A site built from β-strands and their flanking loops poses a mixed chemical problem. Nonpolar surface lies beside charged side chains and backbone groups, and a binder that strips water from the polar atoms generally has to offer them new partners. The target here is a DinB family protein from a Gemmatimonadales bacterium, and the binder is a helical minibinder of 82 residues. All structures and outcomes below are computed predictions, and none has been measured.

Target sequence: MHPELDHHARLLRYDAWANAEAVSSLGRGTPSAQALRWMGHIVGSELLWISRLTEEPPRLAVWPELDVEAAAARVDELARAWPSYLSGVGAEDLGDGVAYRNSLGEFWTSTVGDILTHVVIHSAYHRGQIAAAVRSAGGEPAYTDFIHAARRDLIE

Starting binder: LEEQYRAVRDESRRILAEVAAIADPAERARAAKEAVEAQAGKLLVLFELAKINPTPEKKALARQIGKFLNEMQERFVGPDVF

Backbone model:
């Protein structure tokens, strides 16, 4: 595997692990409503980006109403979907443009590589919000720092 | 295909220059949004055509088309949301 593509694949494996840890933290007690809303947004957003990359209809709303079990099922689905998508991607494809309509109906393009990077960064942003909400509700948040996962060999 | 892109790009610049000259701000804003949407539709057709049987030259052209489309949206409509 080309080093650039391998890096994207590794980051998406991290993303899947981190999302699984985050949703598990919601299942250990009474979930914060706001934490669950952000967890739903992570999975809805990732499914939207896959739909744009594969030119298929979106499978889920971007702000879905999910319970913990449904959110966990979507996290599992995405953990399989990203490796499946990447199996058909070569390093030469990372610079290819992907056209889509945003939520305002405006046409934009982004490269495949930037989309893959965005998914990982966007999910990490919202996992920070989830962790804060879990703590505010008296729960124990998941510890999903990338360097923690890397040091502990949790990304594979 | 590059000739077709250049024609649409030049047309888009002319139309948006005409829109910019509209005196009434409300009419100008509405005309800008409509013109951008119409021209974006034409650019998307060419963008998708550049993806058929791709060569390095066609990939470079698709990137040019995508950049112009993004610039047109940013300049006249505003930044992206979800």
């Amino acid at each position: 595997m080309h080093p650039e593509l391998d890096h994207h694949a590794r980051l998406l494996r991290y993303d899947a692990w981190a999302n699984a840890e985050a949703v598990s933290s919601l299942g250990r007690g009474t979930p914060s409503a706001q934490a669950l809303r952000w967890m739903g947004h992570i999975v809805g957003s990732e499914l939207l980006w896959i739909s744009r990359l594969t030119e298929e209809p979106p499978r889920l709303a971007v702000w879905p109403e999910l319970d913990v079990e449904a959110a966990a099922a979507r996290v599992d689905e995405l953990a399989r979907a990203w490796p499946s998508y990447l199996s058909g991607v070569g390093a030469e494809d990372l610079g290819d443009g992907v056209a889509y309509r945003n939520s305002l109906g405006e046409f934009w393009t982004s490269t495949v590589g930037d989309i893959l990077t965005h998914v990982v960064i966007h999910s990490a942003y919202h996992r920070g919000q989830i962790a804060a909400a879990v703590r505010s509700a008296g729960g124990e948040p998941a510890y999903t720092d990338f360097i923690h996962a890397a040091r502990r060999d949790l990304i594979e | 295909l590059e000739e077709q892109y250049r024609a649409v790009r030049d047309e888009s610049r002319r139309i948006l220059a005409e829109v910019a000259a509209i005196a009434d701000p409300a009419e100008r804003a509405r005309a800008a949004k409509e013109a951008v949407e119409a021209q974006a539709g034409k650019l998307l057709v060419l963008f998708e055509l550049a993806k058929i049987n791709p060569t390095p030259e066609k990939k470079a052209l698709a990137r040019q088309i995508g950049k112009f489309l993004n610039e047109m949206q940013e300049r006249f409509v505003g930044p992206d949301v979800f």

Each round makes one or more substitutions in the parent sequence, the best binder so far. The starting binder cannot be placed on the target with confidence.

Round 1 combines Leu44Trp, Arg63Lys and Val81Ala, and predicted binding is about unchanged. These substitutions, in helix 2, helix 3 and the C-terminal loop respectively, leave the placement uncertain and are not kept.

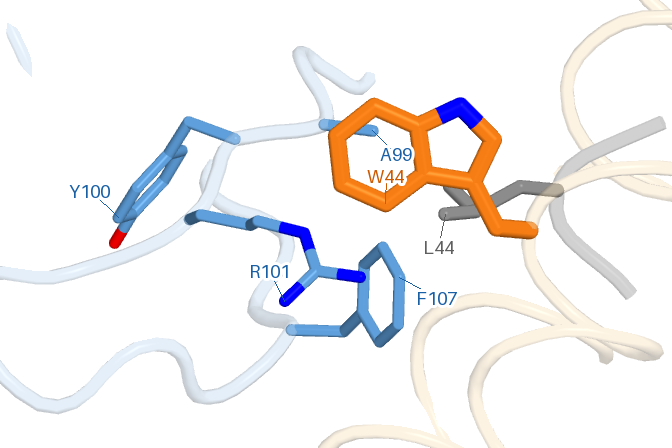
Leu44Trp, with the old side chain gray, the new one orange, and target Ala99, Tyr100, Arg101 and Phe107 blue. These views use one predicted model apiece and draw its polar contacts as dashes; a bond that most other predictions lack is treated as absent in the text.

Asp80Phe, in round 2, makes no appreciable difference to the calculation. Exchanging a loop carboxylate for an aromatic ring yields no reliable complex, and the starting sequence remains the parent.

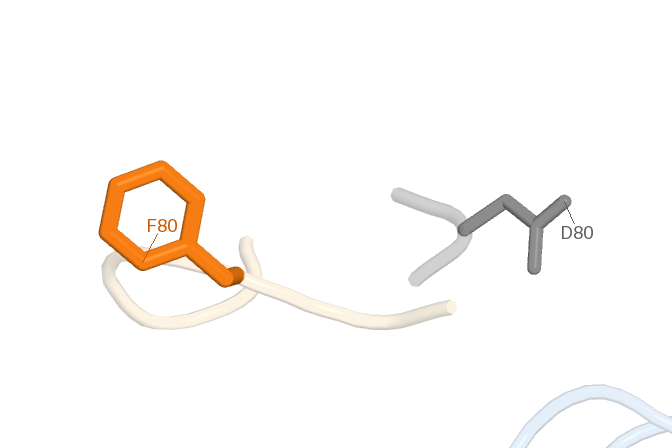
Asp80Phe, with the old binder laid onto the new pose and no target residue near enough to draw.

Round 3 introduces Glu74Arg, which is predicted to bind better. A defined complex appears, with the helix 3 arginine resting against target Trp108. Arginine often pairs well with aromatic rings, although this contact alone may not explain the gain. The variant becomes the parent sequence.

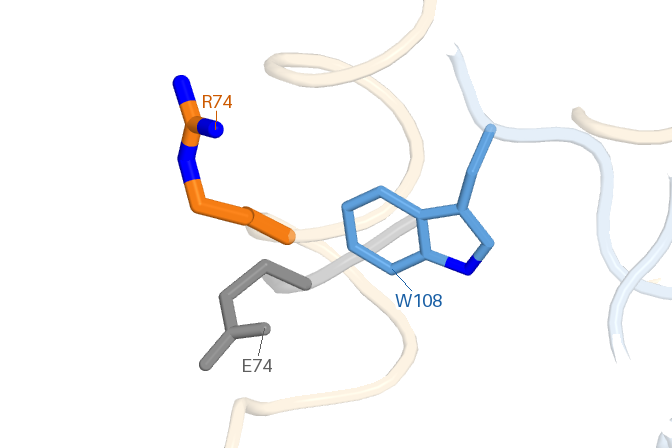
Glu74Arg beside target Trp108.

Lys59Gln, in round 4, is expected to give a weaker binder. The helix 3 lysine forms salt bridges with target Asp93 and Asp96, and with neutral glutamine the placement becomes uncertain. A positive charge probably helps to orient the binder at this acidic patch.

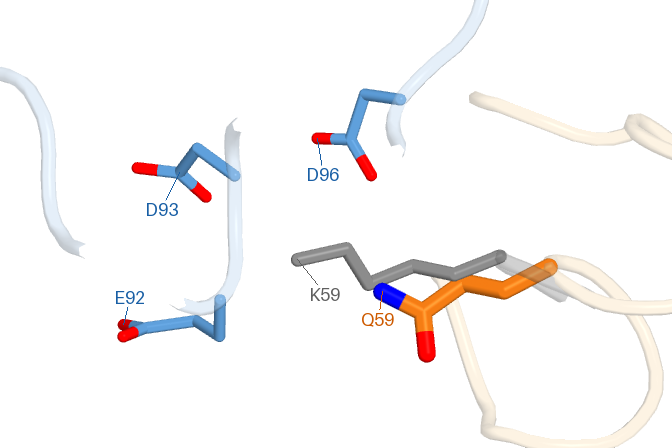
Lys59Gln with target Glu92, Asp93 and Asp96.

In round 5, Gln73Leu is strongly disfavored by the calculation. The helix 3 glutamine lies against target Glu106, Phe107 and Trp108 and hydrogen-bonds to the Phe107 backbone. Leucine has similar bulk but cannot make that bond, which may be why no dependable complex remains.

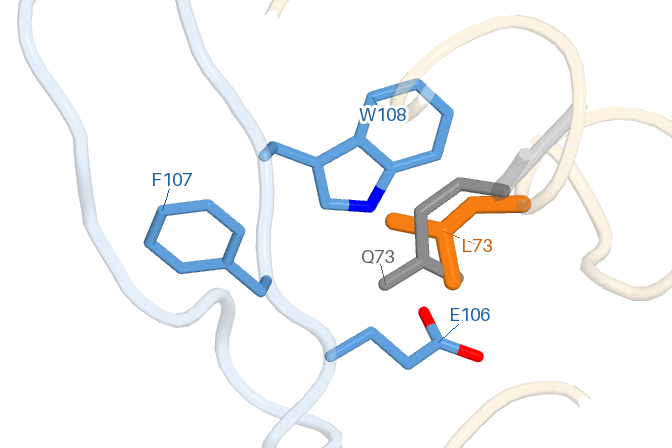
Gln73Leu with target Glu106, Phe107 and Trp108.

Round 6 brings Ala23Glu, Gly41Arg and Leu44Val together, and the variant is predicted to bind far better. Loop position 23 has no lasting target contact before or after. In helix 2, Arg41 grazes target Arg101 and Phe107, where glycine made no steady contact, and Val44 takes over leucine's contact with Phe107. Binder Lys51 meanwhile trades a salt bridge with target Glu55 for a hydrogen bond to the backbone of target Gly97. The helix may be seated better, but no single substitution can be credited. All three are carried forward.

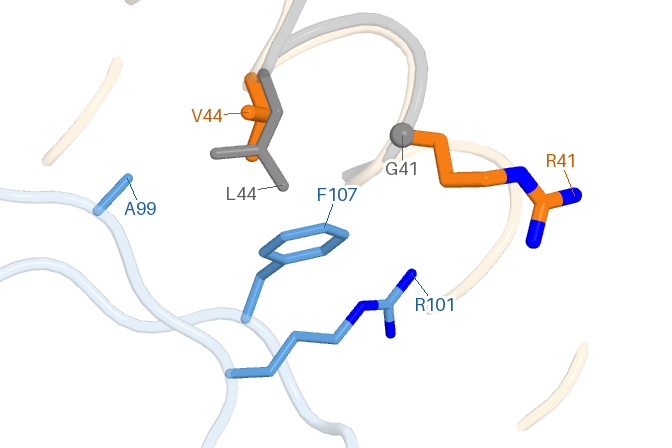
Leu44Val and Gly41Arg with target Ala99, Arg101 and Phe107.

Val44Ala and Phe47Tyr, paired in round 7, are expected to make a much weaker binder. In the parent sequence, Val44 meets target Phe107, while Phe47, a turn along helix 2, covers target Gly97, Ala99 and Thr109. The variant has no reliable placement, perhaps through lost packing, a poorly accommodated hydroxyl, or both.

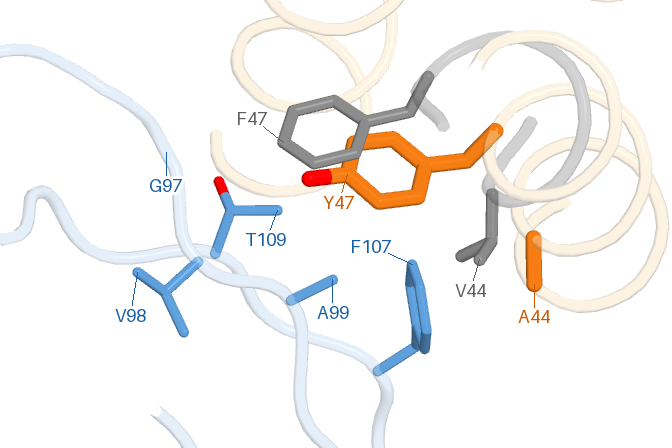
Phe47Tyr and Val44Ala with target Gly97, Val98, Ala99, Phe107 and Thr109.

Round 8 tests Glu71Asp, with essentially no change in predicted binding. Neither acid at this helix 3 position engages the target consistently. A hydrogen bond from the binder's Phe82 backbone to target Arg52 disappears at no evident cost, and the parent sequence stays.

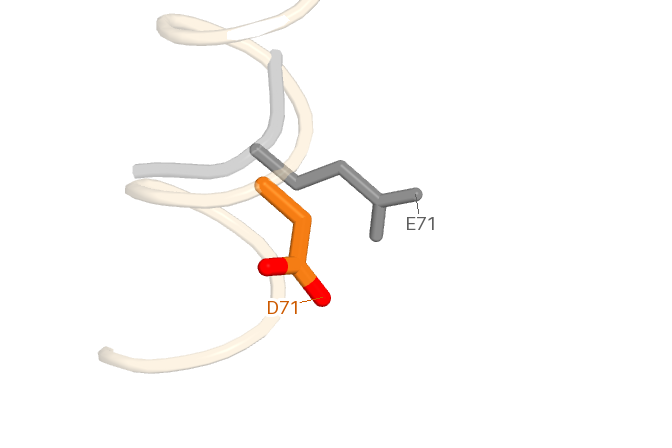
Glu71Asp, with no target residue close enough to draw.

Lys51Met, Asn70Ser and Gln73Leu make up round 9, and the calculation heavily disfavors them. The original side chains hydrogen-bond to the target backbone at Gly97, Thr109 and Phe107 respectively, and Asn70 also bonds to the target's Thr109 side chain and touches its Trp108. Disrupting this network plausibly explains the uncertain placement, though Gln73Leu was already very costly alone.

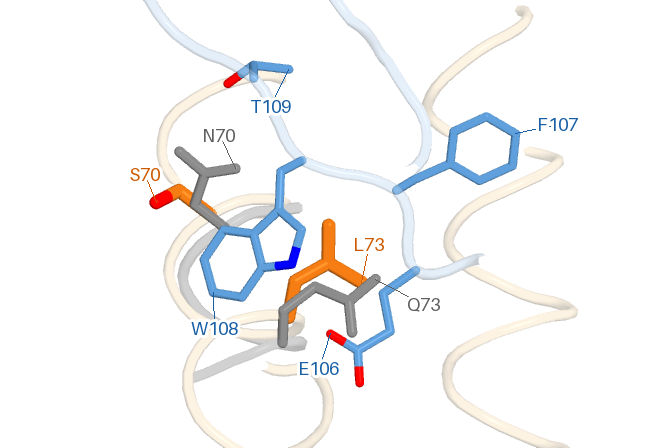
Asn70Ser and Gln73Leu, laid onto the earlier design's pose, with target Glu106, Phe107, Trp108 and Thr109.

With Glu37Lys, Phe47Tyr and Glu48Gln, the round 10 variant is predicted to bind far worse. No trustworthy complex emerges from these helix 2 substitutions. Glu37 had paired with target Arg101, which lysine would tend to repel, and tyrosine again alters the Phe47 contact. Any relief from neutralizing Glu48, close to target Glu55, is apparently insufficient.

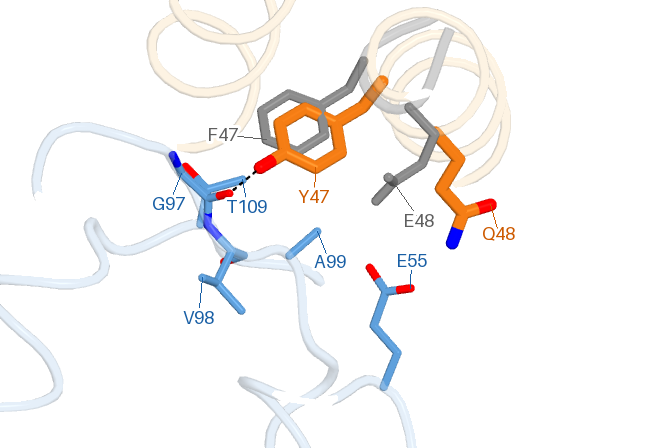
Phe47Tyr and Glu48Gln with target Glu55, Gly97, Val98, Ala99 and Thr109.

Round 11 joins Glu48Gln to Gln73Asn, and a weaker binder is expected. Gln48 removes the like-charge pairing but only brushes target Glu55 and Ala99. Asn73 keeps the bond to the target's Phe107 backbone and the contact with its Trp108, yet no longer packs against Phe107. The shorter reach may be responsible, despite new contacts from binder Lys51 to target Glu55 and binder Val77 to target Glu106.

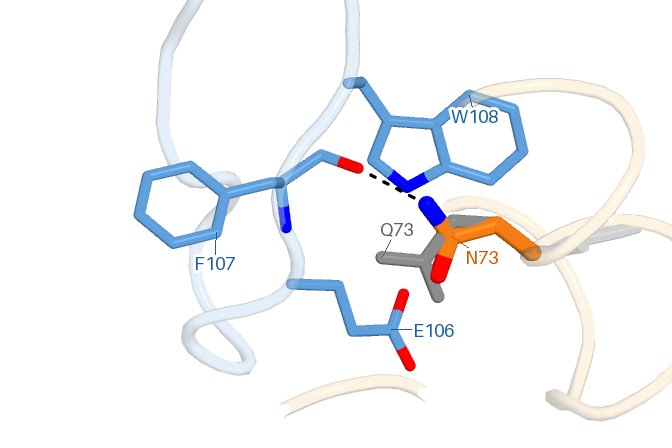
Gln73Asn with target Glu106, Phe107 and Trp108.

In round 12, Phe47Glu, Asn70Val and Gln73Asn are together sharply disfavored by the calculation. A charge replaces the ring over target Ala99, valine cannot reproduce asparagine's bonds to target Thr109, and position 73 is shortened. Any of these could account for the loss of a defined complex.

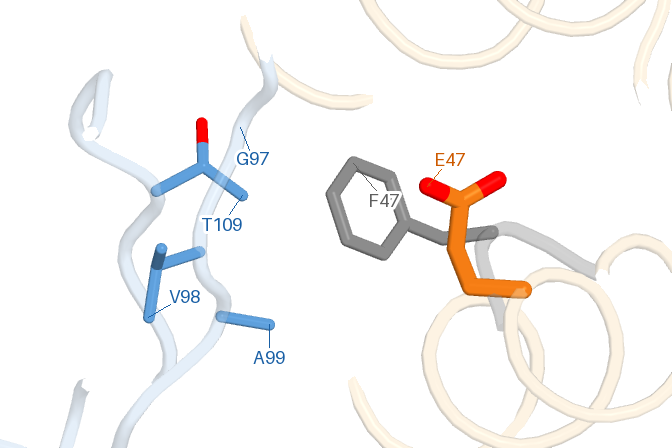
Phe47Glu, laid onto the earlier design's pose, with target Gly97, Val98, Ala99 and Thr109.

Arg41Ile, Gly66Ser and Phe82Asn, in round 13, leave predicted binding about level. Ile41 only skims target Phe107, and Ser66 in helix 3 touches and hydrogen-bonds to target Thr109, previously bonded by the glycine backbone. Asn82 gives up phenylalanine's contacts with target His41, Val62 and His122 and its backbone bonds to target Arg52 and Ser103. Binder Lys59 and Val81 also lose target Asp96 and Asn102, respectively. These contacts are either dispensable or compensated, and the parent sequence is retained.

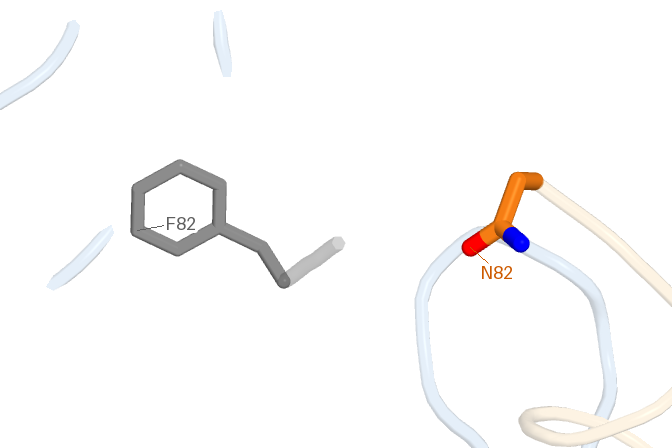
Phe82Asn, with the old binder laid onto the new pose and no target residue within drawing range.

Round 14 makes Glu48Pro, which is predicted to bind much worse. Although the acid near target Glu55 is gone, the binder can no longer be placed reliably. Proline lacks a backbone amide hydrogen and probably distorts helix 2 next to Phe47.

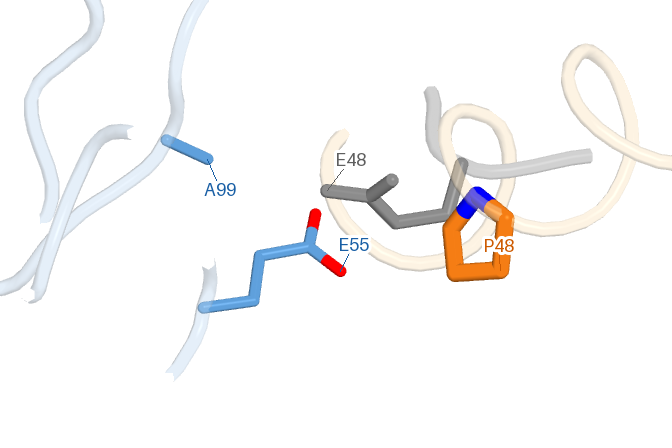
Glu48Pro with target Glu55 and Ala99.

Phe47Met, alone in round 15, is expected to produce a far weaker binder. Methionine is nonpolar, yet the complex becomes uncertain. This suggests that the surface formed by target Gly97, Ala99 and Thr109 needs the flat, rigid shape of the ring as well as its hydrophobicity.

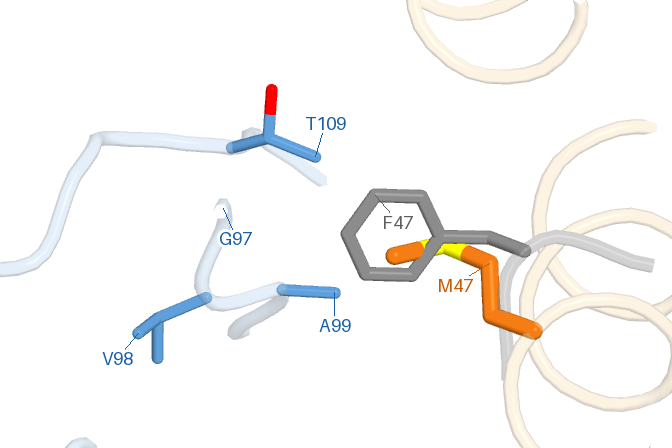
Phe47Met, laid onto the earlier design's pose, with target Gly97, Val98, Ala99 and Thr109.

Round 16 combines Glu37Asp, Phe47Leu and Asn70His, a set strongly disfavored by the calculation. Aspartate may fall short of target Arg101, leucine lacks the flat ring, and histidine may not fit asparagine's bonding geometry at target Thr109. No credible placement remains, and the effects cannot be separated.

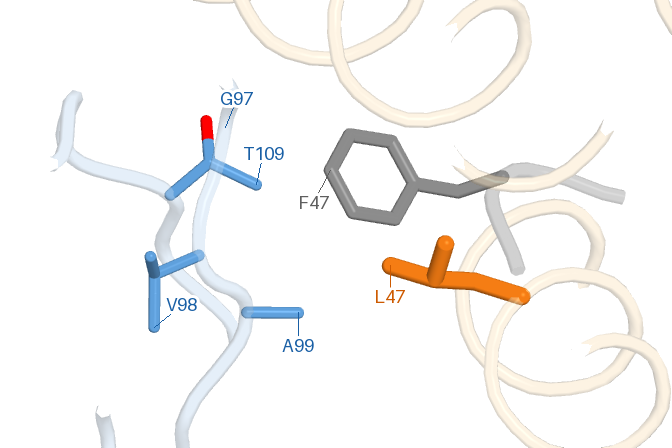
Phe47Leu with target Gly97, Val98, Ala99 and Thr109.

Glu18Gly and Arg74Glu, in round 17, are expected to make a much stronger binder. Position 18, in helix 1, has no steady target contact in either form, and the restored Glu74 lies against target Trp108 as arginine did. Binder Asp80 gains hydrogen bonds to target Tyr100 and Asn102 and contact with Trp108, while the binder's Phe82 backbone releases target Arg52. Better seating of the loop may underlie the gain, but the contacts do not explain why reversing round 3 is now acceptable. Both substitutions enter the parent sequence.

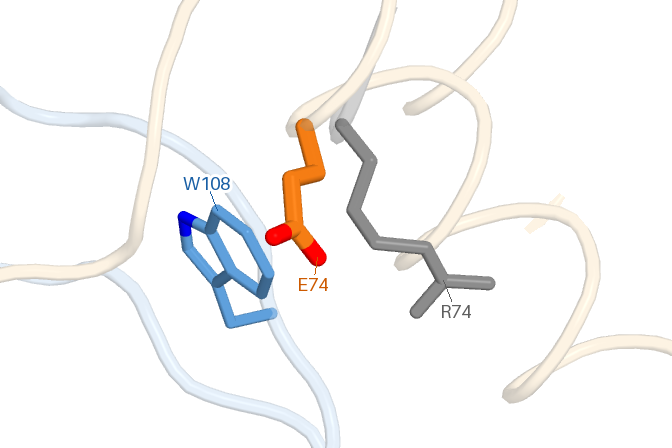
Arg74Glu beside target Trp108.

Round 18 pairs Phe47Tyr with Asp80Asn, and the variant is predicted to bind far worse. Tyr47 adds hydrogen bonds to the backbone of target Gly97 and Val98, though it stops packing against Val98. Asn80 keeps aspartate's contacts and adds a bond to target Trp108. The contacts alone do not explain the decline; the cost of dehydrating the hydroxyl, or the lost charge, may outweigh the added bonds.

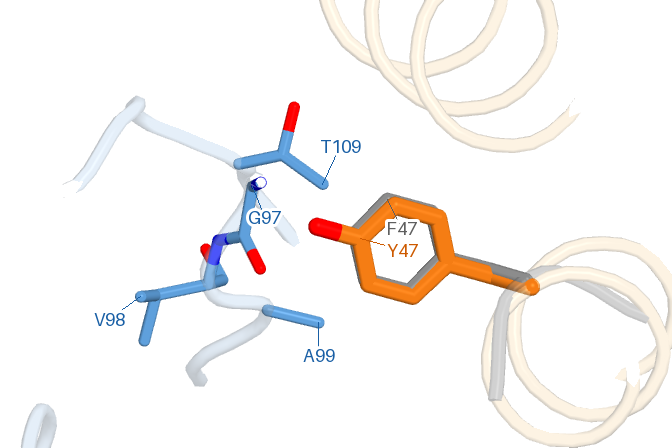
Phe47Tyr with target Gly97, Val98, Ala99 and Thr109.

In round 19, Leu69Trp is heavily disfavored by the calculation. The helix 3 leucine nestles against target Phe107 and Trp108, and with tryptophan the placement is no longer dependable. The indole is probably too large for this space.

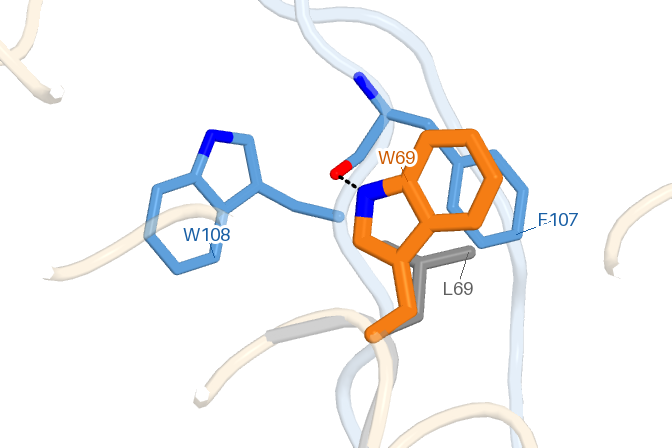
Leu69Trp with target Phe107 and Trp108.

The best design overall is that of round 17, which is predicted to bind far better than the start. It carries Glu18Gly, Ala23Glu, Gly41Arg and Leu44Val, with position 74 back at its original glutamate.

Final binder: LEEQYRAVRDESRRILAGVAAIEDPAERARAAKEAVEAQARKLVVLFELAKINPTPEKKALARQIGKFLNEMQERFVGPDVF

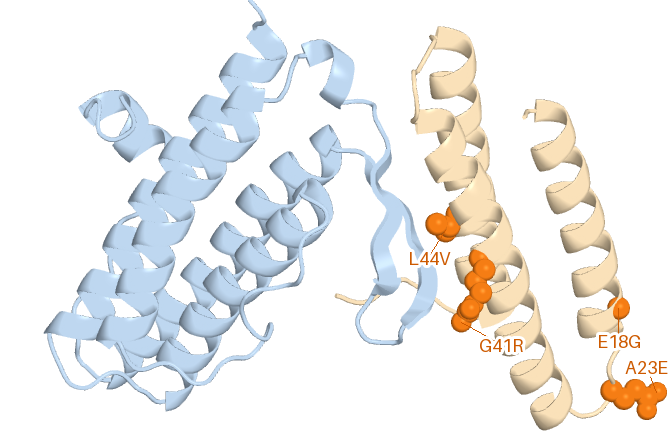
The final complex, with the target pale blue, the binder pale orange and side chains that differ from the start as orange spheres.

Against this target, the predictions favor closely fitted nonpolar side chains on helices 2 and 3. Binder Phe47 covers target Gly97, Val98, Ala99 and Thr109, while binder Ala40, Val44 and Leu69 gather around target Phe107. Beside them, the favored designs keep polar groups that reach the target backbone: Lys51 to Gly97, Asn70 to Thr109 and Gln73 to Phe107. They also keep complementary charges, with Glu37 facing target Arg101 and Lys59 facing target Asp96, and in the best design Asp80 ties the loop to target Tyr100 and Asn102. Single substitutions support the preferences for Phe47, Lys59, Leu69 and Gln73, whereas the others rest on combined substitutions or modelled contacts.

Binder positions 41, 71 and 82 appear more tolerant, and position 74 shows no consistent charge preference. The predictions argue against replacing the phenyl ring at 47, placing proline at 48, neutralizing 59, enlarging 69 to tryptophan or removing the amide at 73. They also give no reason to prefer a variant merely because it makes more hydrogen bonds.